The target, an HTH asnC-type domain-containing protein: MDEIDRNITIALQLDGSAGLAELAKVAGLSVSATAERVKRLEERGVIRGWRADIDPVAAGCPLLVHILVTVAPGRDEAAFRKAMRRQEAVLECHAITGDWTYLLKVRLADLPALDAFLNDELRAQSGVQRVETLLAIATVKETSILPVSPATEE

The starting design, a 94-residue minibinder: GYIVKRTIDGWRVRLDLEIEEDDNGHEFYDARIEIIPEGADEDDEDSGTFDLELAKANRENVDAQYEKSKPAIFKLVEATVASLNAEREARAAQ

In silico complex, binder last:
């Protein structure tokens, strides 16, 4: 990304509803040139999508849980990854270093939903050996905003 | 284990925190949570029992682990009770 692209992405992360006129001011370009920049950022996959940032409580998913999972190596891992990709409640699934195989970030409505997820979607998966549930006591920070440097070459 | 009983918005809640052992001999904390309508018994159709596997605690800090876990567990219980009460209100409105 060049300086102009960095400034556009910074502005868009702060306000995804920013109009082309506002972005053009940030970019120091015409509206049409700015629109072309945004289009190319999308085509190259720098902008991966557009979506509203929704309050989890209002959406009916107030429960935030992180889950550590051990999965037996081999064929069971491929099946596990496929199952996790399909789960709407699973917001993140990472293969990690250390004594655990995967770390999940999960959003759910309540205890019955969490119980069903643990039993029907995790423990029912072939090769799942251990599950540890990490309930969020408080969310101090939860953001998707990336620290993009404003046009500095260092 | 460690037992806490409370009444929340018309529901009797019992939290029982115990150290359990999986099939491989690994210890974990199990949080057993019972939610029963006030004035009902545990056989009531609206009653629920849930088990959560929590992080393995250092046995030397068991009480601290229970106290740390309680606020998060009761936040989960409160969300569940709110859902149950909303369902009851919706049924009553029909």
């Amino acid at each position: 990304m060049d300086e102009i692209d960095r400034n556009i992405t910074i502005a868009l992360q702060l306000d995804g509803s920013a109009g082309l006129a506002e972005l053009a001011k940030v970019a120091g370009l015409s509206v049409s040139a700015t629109a072309e920049r945004v289009k190319r950022l999308e085509e190259r996959g720098v902008i991966r999508g557009w979506r509203a940032d929704i309050d989890p409580v209002a959406a009916g998913c107030p429960l935030l849980v992180h889950i550590l999972v051990t999965v037996a190596p081999g064929r069971d891992e491929a099946a596990f990854r496929k199952a996790m990709r399909r789960q709407e409640a699973v917001l993140e699934c990472h293969a990690i270093t250390g004594d655990w195989t995967y770390l999940l970030k999960v959003r759910l409505a309540d205890l019955p939903a969490l119980d069903a997820f643990l039993n029907d979607e995790l423990r029912a998966q072939s090769g799942v050996q251990r599950v540890e549930t990490l309930l969020a006591i408080a969310t101090v920070k939860e953001t998707s905003i990336l620290p993009v440097s404003p046009a500095t070459e260092e | 284990g460690y037992i806490v009983k409370r009444t929340i918005d018309g529901w009797r809640v019992r939290l029982d925190l115990e150290i359990e052992e999986d099939d491989n001999g690994h210890e974990f904390y199990d949080a057993r949570i019972e939610i029963i309508p006030e004035g009902a018994d545990e056989d009531d159709e609206d009653s629920g029992t849930f088990d959560l596997e929590l992080a393995k605690a250092n046995r030397e800090n068991v009480d601290a682990q229970y106290e740390k876990s309680k606020p998060a567990i009761f936040k989960l219980v409160e969300a569940t009770v709110a859902s149950l009460n909303a369902e009851r209100e919706a049924r009553a409105a029909q």

The site on the target includes a strand, R130 to L134, and the loop that follows it through L135 and I137. Alongside lie the target's P62 and L63, its acidic D110, and a helix carrying L111, P112 and L114. All structures and outcomes here come from computation, not from measurement. Each variant is built on the best design so far, called the reference, and compared with it.

What does F50H/A82V/S83N do to the starting design? Predicted binding is reduced. The changes put a more polar ring on the binder's fourth strand and enlarge two side chains on its helix. Neither design has a reliable placement on the target, so contacts cannot explain the difference.

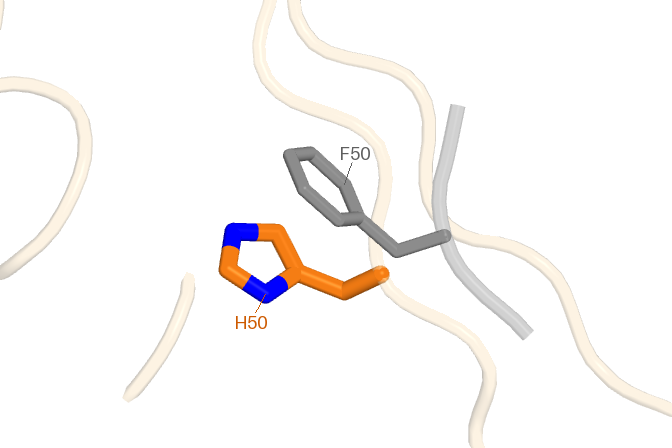
F50H with the old binder laid onto the new pose, the old side chain gray and the new one orange; target residues, blue in close-ups, are too distant to appear. In every panel, a dashed line is a polar contact in that particular model; the text follows the consensus of the predictions, so the two can differ.

How does I33Y/K68D fare? It is less likely to bind, by the model. An aromatic side chain replaces an aliphatic one on the binder's third strand, and a helix charge turns negative. The binder's position stays uncertain, leaving the cause open.

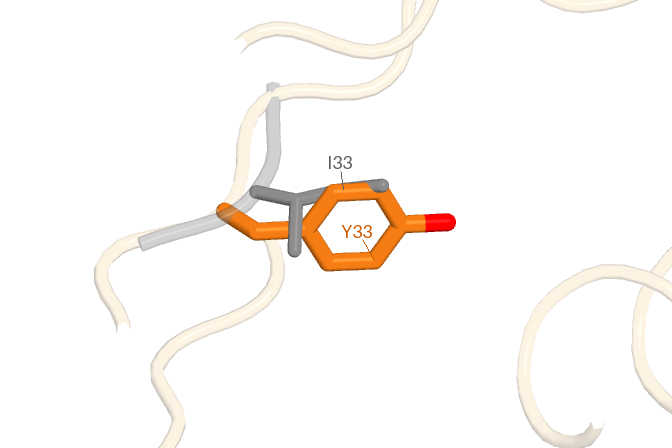
I33Y, with the old binder laid onto the new pose and no target residue in range.

What about F50E/S83T? This pair is expected to reduce affinity. It swaps a hydrophobic strand residue for an acid and puts a branched side chain in the helix, but again there is no dependable interface to inspect. The starting design remains the reference.

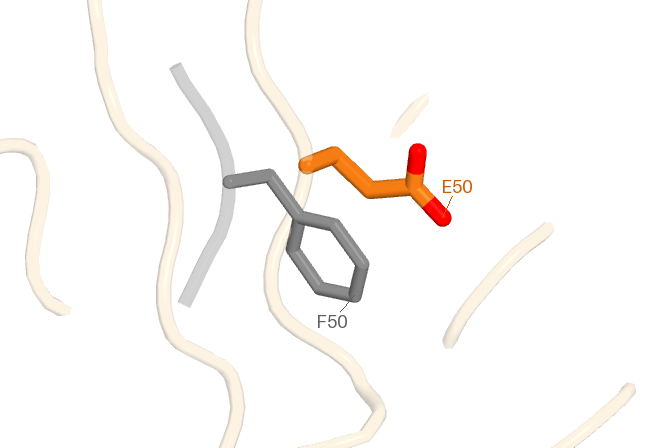
F50E, with the old binder overlaid on the new pose and no target residue nearby.

What happens with D23E/P71K? Predicted binding is greatly improved, and this variant becomes the reference. The binder now takes a well-defined position, although neither its loop residue E23 nor its helix residue K71 keeps contact with the target. Proline disrupts helical hydrogen bonding, so removing it may steady the helix that meets the target. That is an inference, since neither change appears alone.

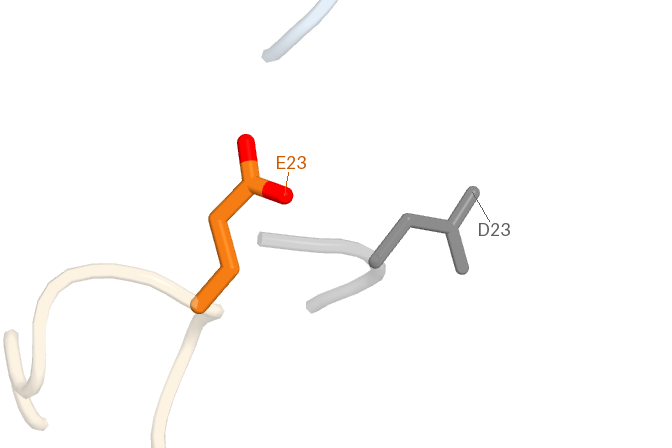
D23E, with the old binder laid onto the new pose and no target residue close enough to draw.

Where does L52E/A72I lead? It is expected to reduce affinity sharply, and the defined placement disappears. In the reference, binder L52 on the fourth strand rests against target L114, while binder A72 on the helix meets target L135 and I137. A charge may be costly in the first hydrophobic spot, and isoleucine may crowd the second.

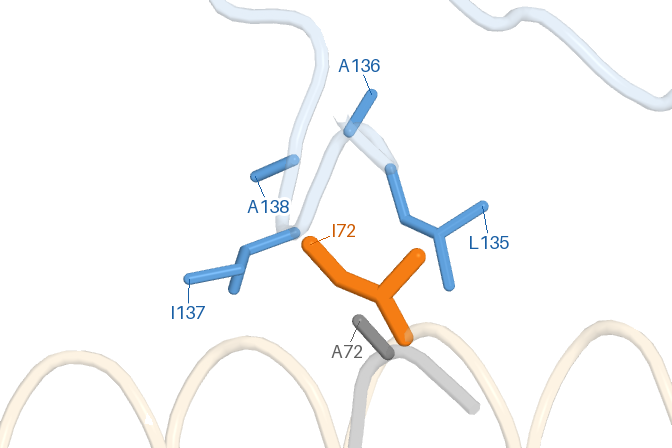
A72I, overlaid on the earlier pose beside target L135, A136, I137 and A138.

How does the helix pair T80V/S83R compare? The model rates it far less likely to bind and cannot place it reliably. Binder T80 normally lies against target L111 and P112 and hydrogen-bonds to the L111 backbone, while binder S83 hydrogen-bonds to target D110. Valine has threonine's shape without its hydroxyl, and arginine is much longer than serine, so either change could disturb this close polar fit.

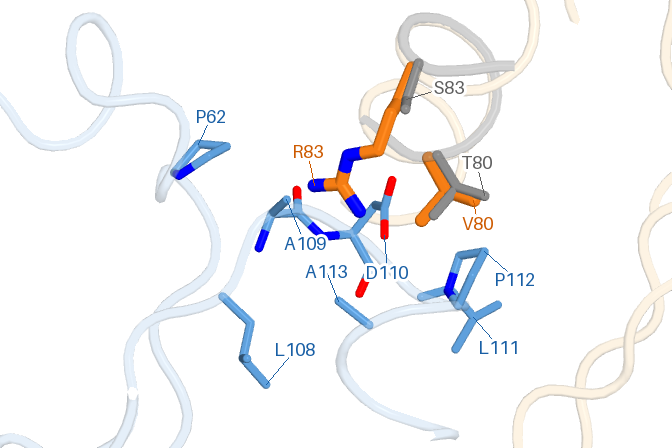
T80V/S83R, overlaid on the earlier pose near target P62 and L108 through A113.

What comes of K68I/A79I, also on the helix? It is expected to enhance affinity, and both changes carry forward. Binder A79 only grazes target A109 and D110, whereas I79 settles against target P62 and D110. Binder I68 keeps lysine's contact with target I137 without the charge, and binder L52 gains contact with target L111. Fuller nonpolar packing is a plausible reason, though the credit cannot be divided.

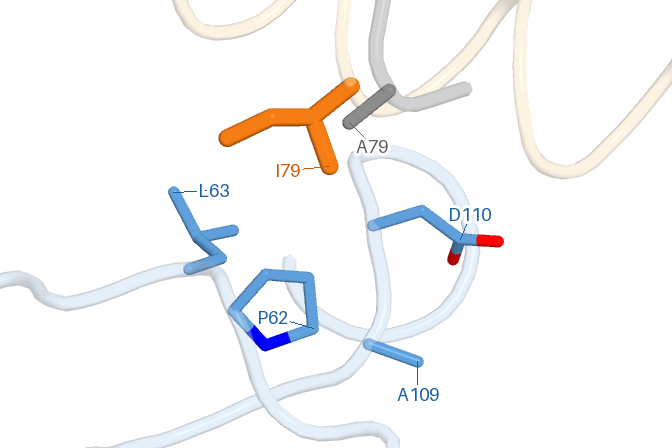
A79I beside target P62, L63, A109 and D110.

What does Y2L/G48Q/A55G do? Predicted binding is greatly reduced. Binder A55, in a loop after the fourth strand, touches target E132 and L134 and forms a backbone hydrogen bond with target T133. Glycine merely brushes E132. Binder H26 also loses its hydrogen bond to target E132, and binder L52 and L54 lose contact with target L111 and T133, respectively. Binder position 2 has no lasting contact and Q48 only skims target P112, so a more flexible loop is the likeliest explanation.

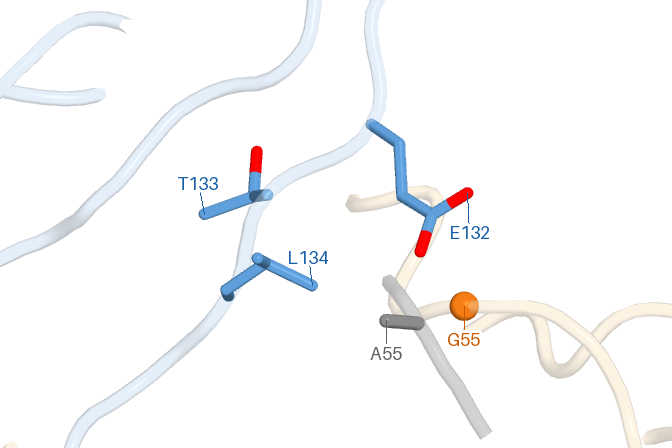
A55G beside target E132, T133 and L134.

And A72K/S83R? It is much less likely to bind, by the model, despite attractive new contacts. Binder K72 retains target L135 and I137 and adds packing and a hydrogen bond to the backbone of target A136. Binder R83 touches target A109 and forms a salt bridge with target D110. Meanwhile, binder L52 loses target L111, and binder I79 loses target D110. The long side chains may shift the fit, but the contacts do not readily explain so large a drop.

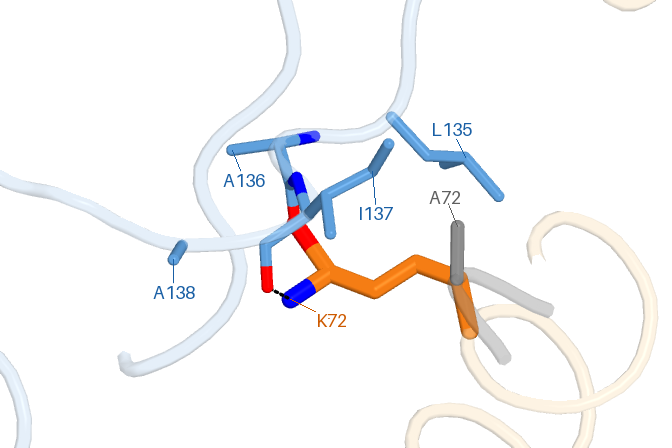
A72K beside target L135, A136, I137 and A138.

What follows from L76N/I79W/T80L? Predicted binding falls steeply, with no trustworthy placement left. In the reference, these binder helix residues cover a patch of the target: L76 meets L63 and L111, I79 meets P62 and D110, and T80 meets D110 through P112. A polar amide among leucines, a bulky tryptophan and the loss of threonine's hydroxyl could each contribute.

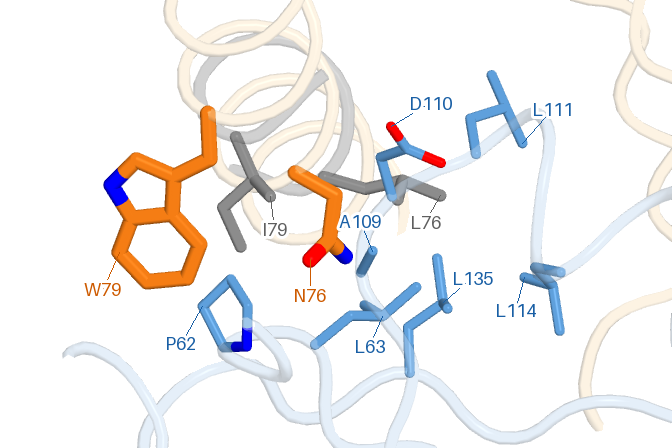
I79W and L76N, overlaid on the earlier pose near target residues including P62, L63, D110 and L111.

How does F50V/L76V perform? It is expected to reduce affinity. Binder F50 spans target L111, P112 and D115, but valine no longer reaches P112. Binder V76 keeps target L63 and L111 and adds L135, while binder L52, L54 and A72 each lose packing. Giving up the broad aromatic ring may be the cost, although it is not tested separately.

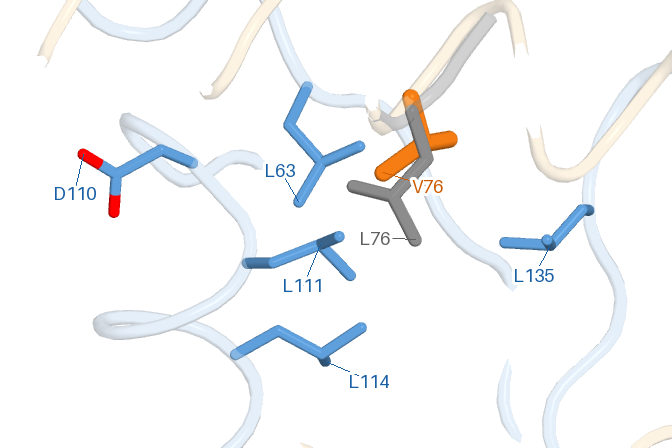
L76V among target L63, D110, L111, L114 and L135.

What about K70A/L76A/S83N? Predicted binding is improved, making this the new reference. Binder N83 keeps a hydrogen bond to target D110 and adds one to the backbone of target A109. Binder A76 retains target L111 but gives up L63, and binder position 70 makes no lasting contact. On the fourth strand, L52 moves from target L111 and L114 to target T133, which binder L54 leaves. Asparagine's longer reach and alanine's preference for helices may both help. S83N also appeared in the unsuccessful first variant, so any benefit may depend on a binder that is already well placed.

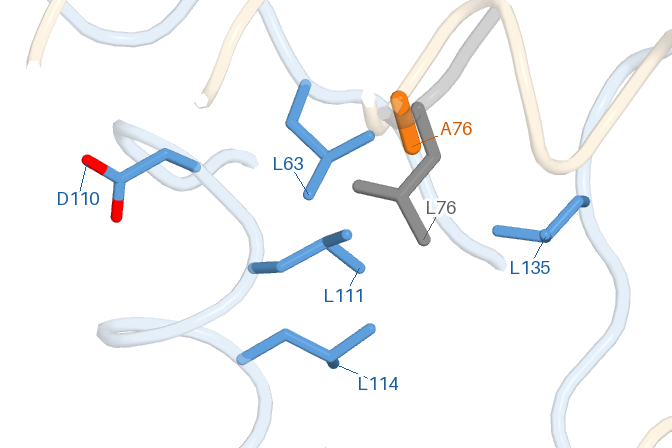
L76A among target L63, D110, L111, L114 and L135.

What is the effect of G48Q/E89A? Predicted binding is essentially unchanged, and the reference stays. Binder Q48 makes only glancing contact with target P112, and binder position 89, near the helix end, has no persistent contact either way. Both seem peripheral.

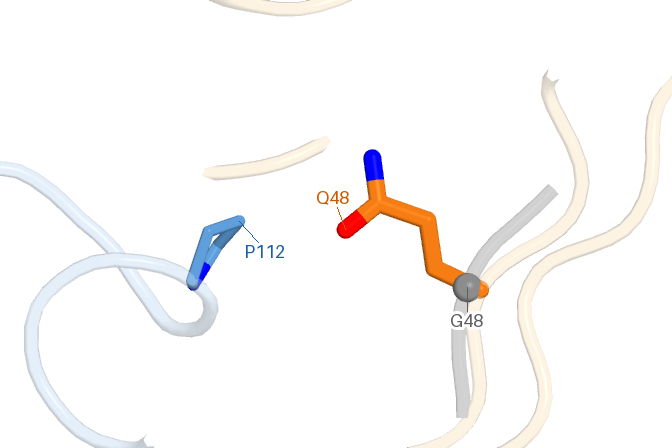
G48Q beside target P112.

How does A55G/V62E turn out? The model finds it less likely to bind. Glycine again gives up the backbone hydrogen bond with target T133 and the packing against target L134, while binder L52 slips from target T133 to L114. Binder position 62 does not engage the target, though an indirect effect is possible. The repeated local losses strengthen the case for alanine at 55.

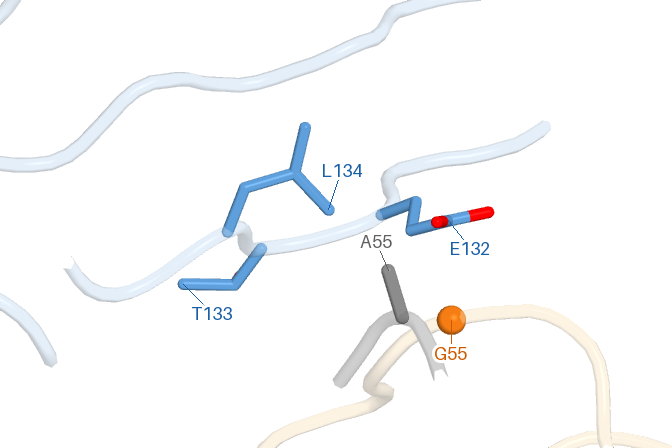
A55G with target E132, T133 and L134.

What does D22Y/N83E bring? Predicted binding is reduced. On the binder's second strand, D22 forms a salt bridge with target R130. Tyrosine trades this for packing against target W100 and R130, plus hydrogen bonds to target E132 and the V131 backbone. Binder E83 loses asparagine's hydrogen bonds and scarcely meets target D110, perhaps because the acids repel. The losses apparently outweigh the new contacts.

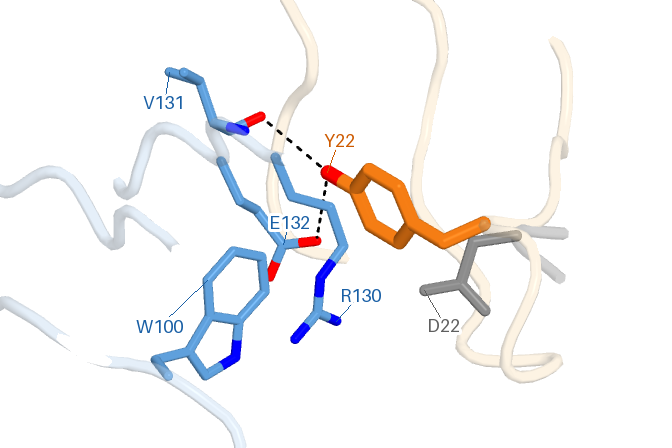
D22Y beside target W100, R130, V131 and E132.

What happens with I73K/I79V? It is expected to reduce affinity greatly, and the binder's placement becomes uncertain. Binder I73 only grazes target L135, but may help hold the helix against the binder's own sheet, where a charge would fit poorly. Valine shortens the side chain that reaches target P62 and D110. Since an earlier reference is well placed with just alanine at 79, I73K is the stronger suspect, though unproven.

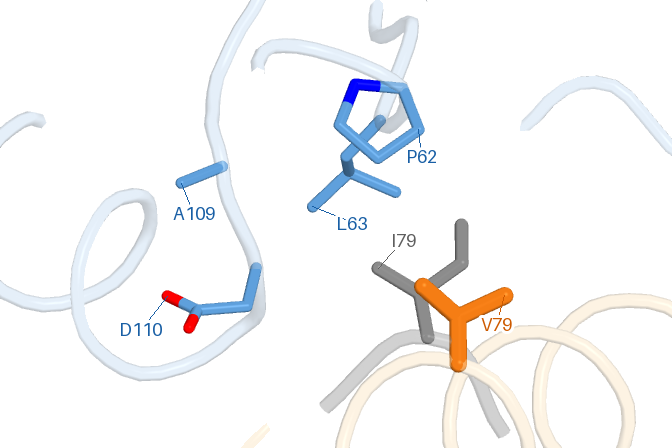
I79V, overlaid on the earlier pose near target P62, L63, A109 and D110.

The best design overall carries D23E/K68I/K70A/P71K/L76A/A79I/S83N, and its predicted binding is greatly improved over the start: GYIVKRTIDGWRVRLDLEIEEDENGHEFYDARIEIIPEGADEDDEDSGTFDLELAKANRENVDAQYEISAKAIFKAVEITVANLNAEREARAAQ

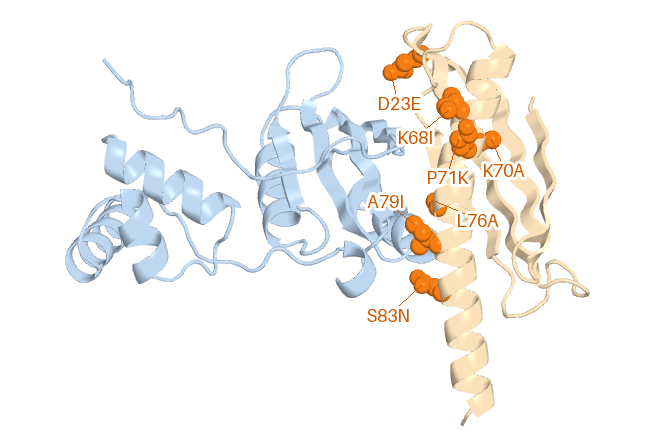
The final complex, with the target pale blue, the binder pale orange and side chains that differ from the start as orange spheres.

The predictions favor a binder that pairs with the target's strand and lays an unbroken helix alongside. Binder E53 and A55 make backbone hydrogen bonds with target T133, with alanine preferred to glycine at 55. Nearby, an acid at binder position 22 meets target R130, and binder H26 hydrogen-bonds to target E132. Hydrophobic binder residues I33, F50, L52 and L54 supply the sheet's packing, with the aromatic F50 spanning target L111 and P112.

On the binder's helix, the favored combination has isoleucine at 68 and alanine at 72 against target I137, alanine at 76 against target L111, and isoleucine at 79 against target P62. Compact, neutral polar residues, T80 and N83, hydrogen-bond to the target's A109 to L111 stretch. Because the changes come in groups, individual preferences remain inferences. The predictions argue against proline at binder position 71, bulk at 72, and charges at 52, 73 or 83, even when a new side chain gains contacts of its own.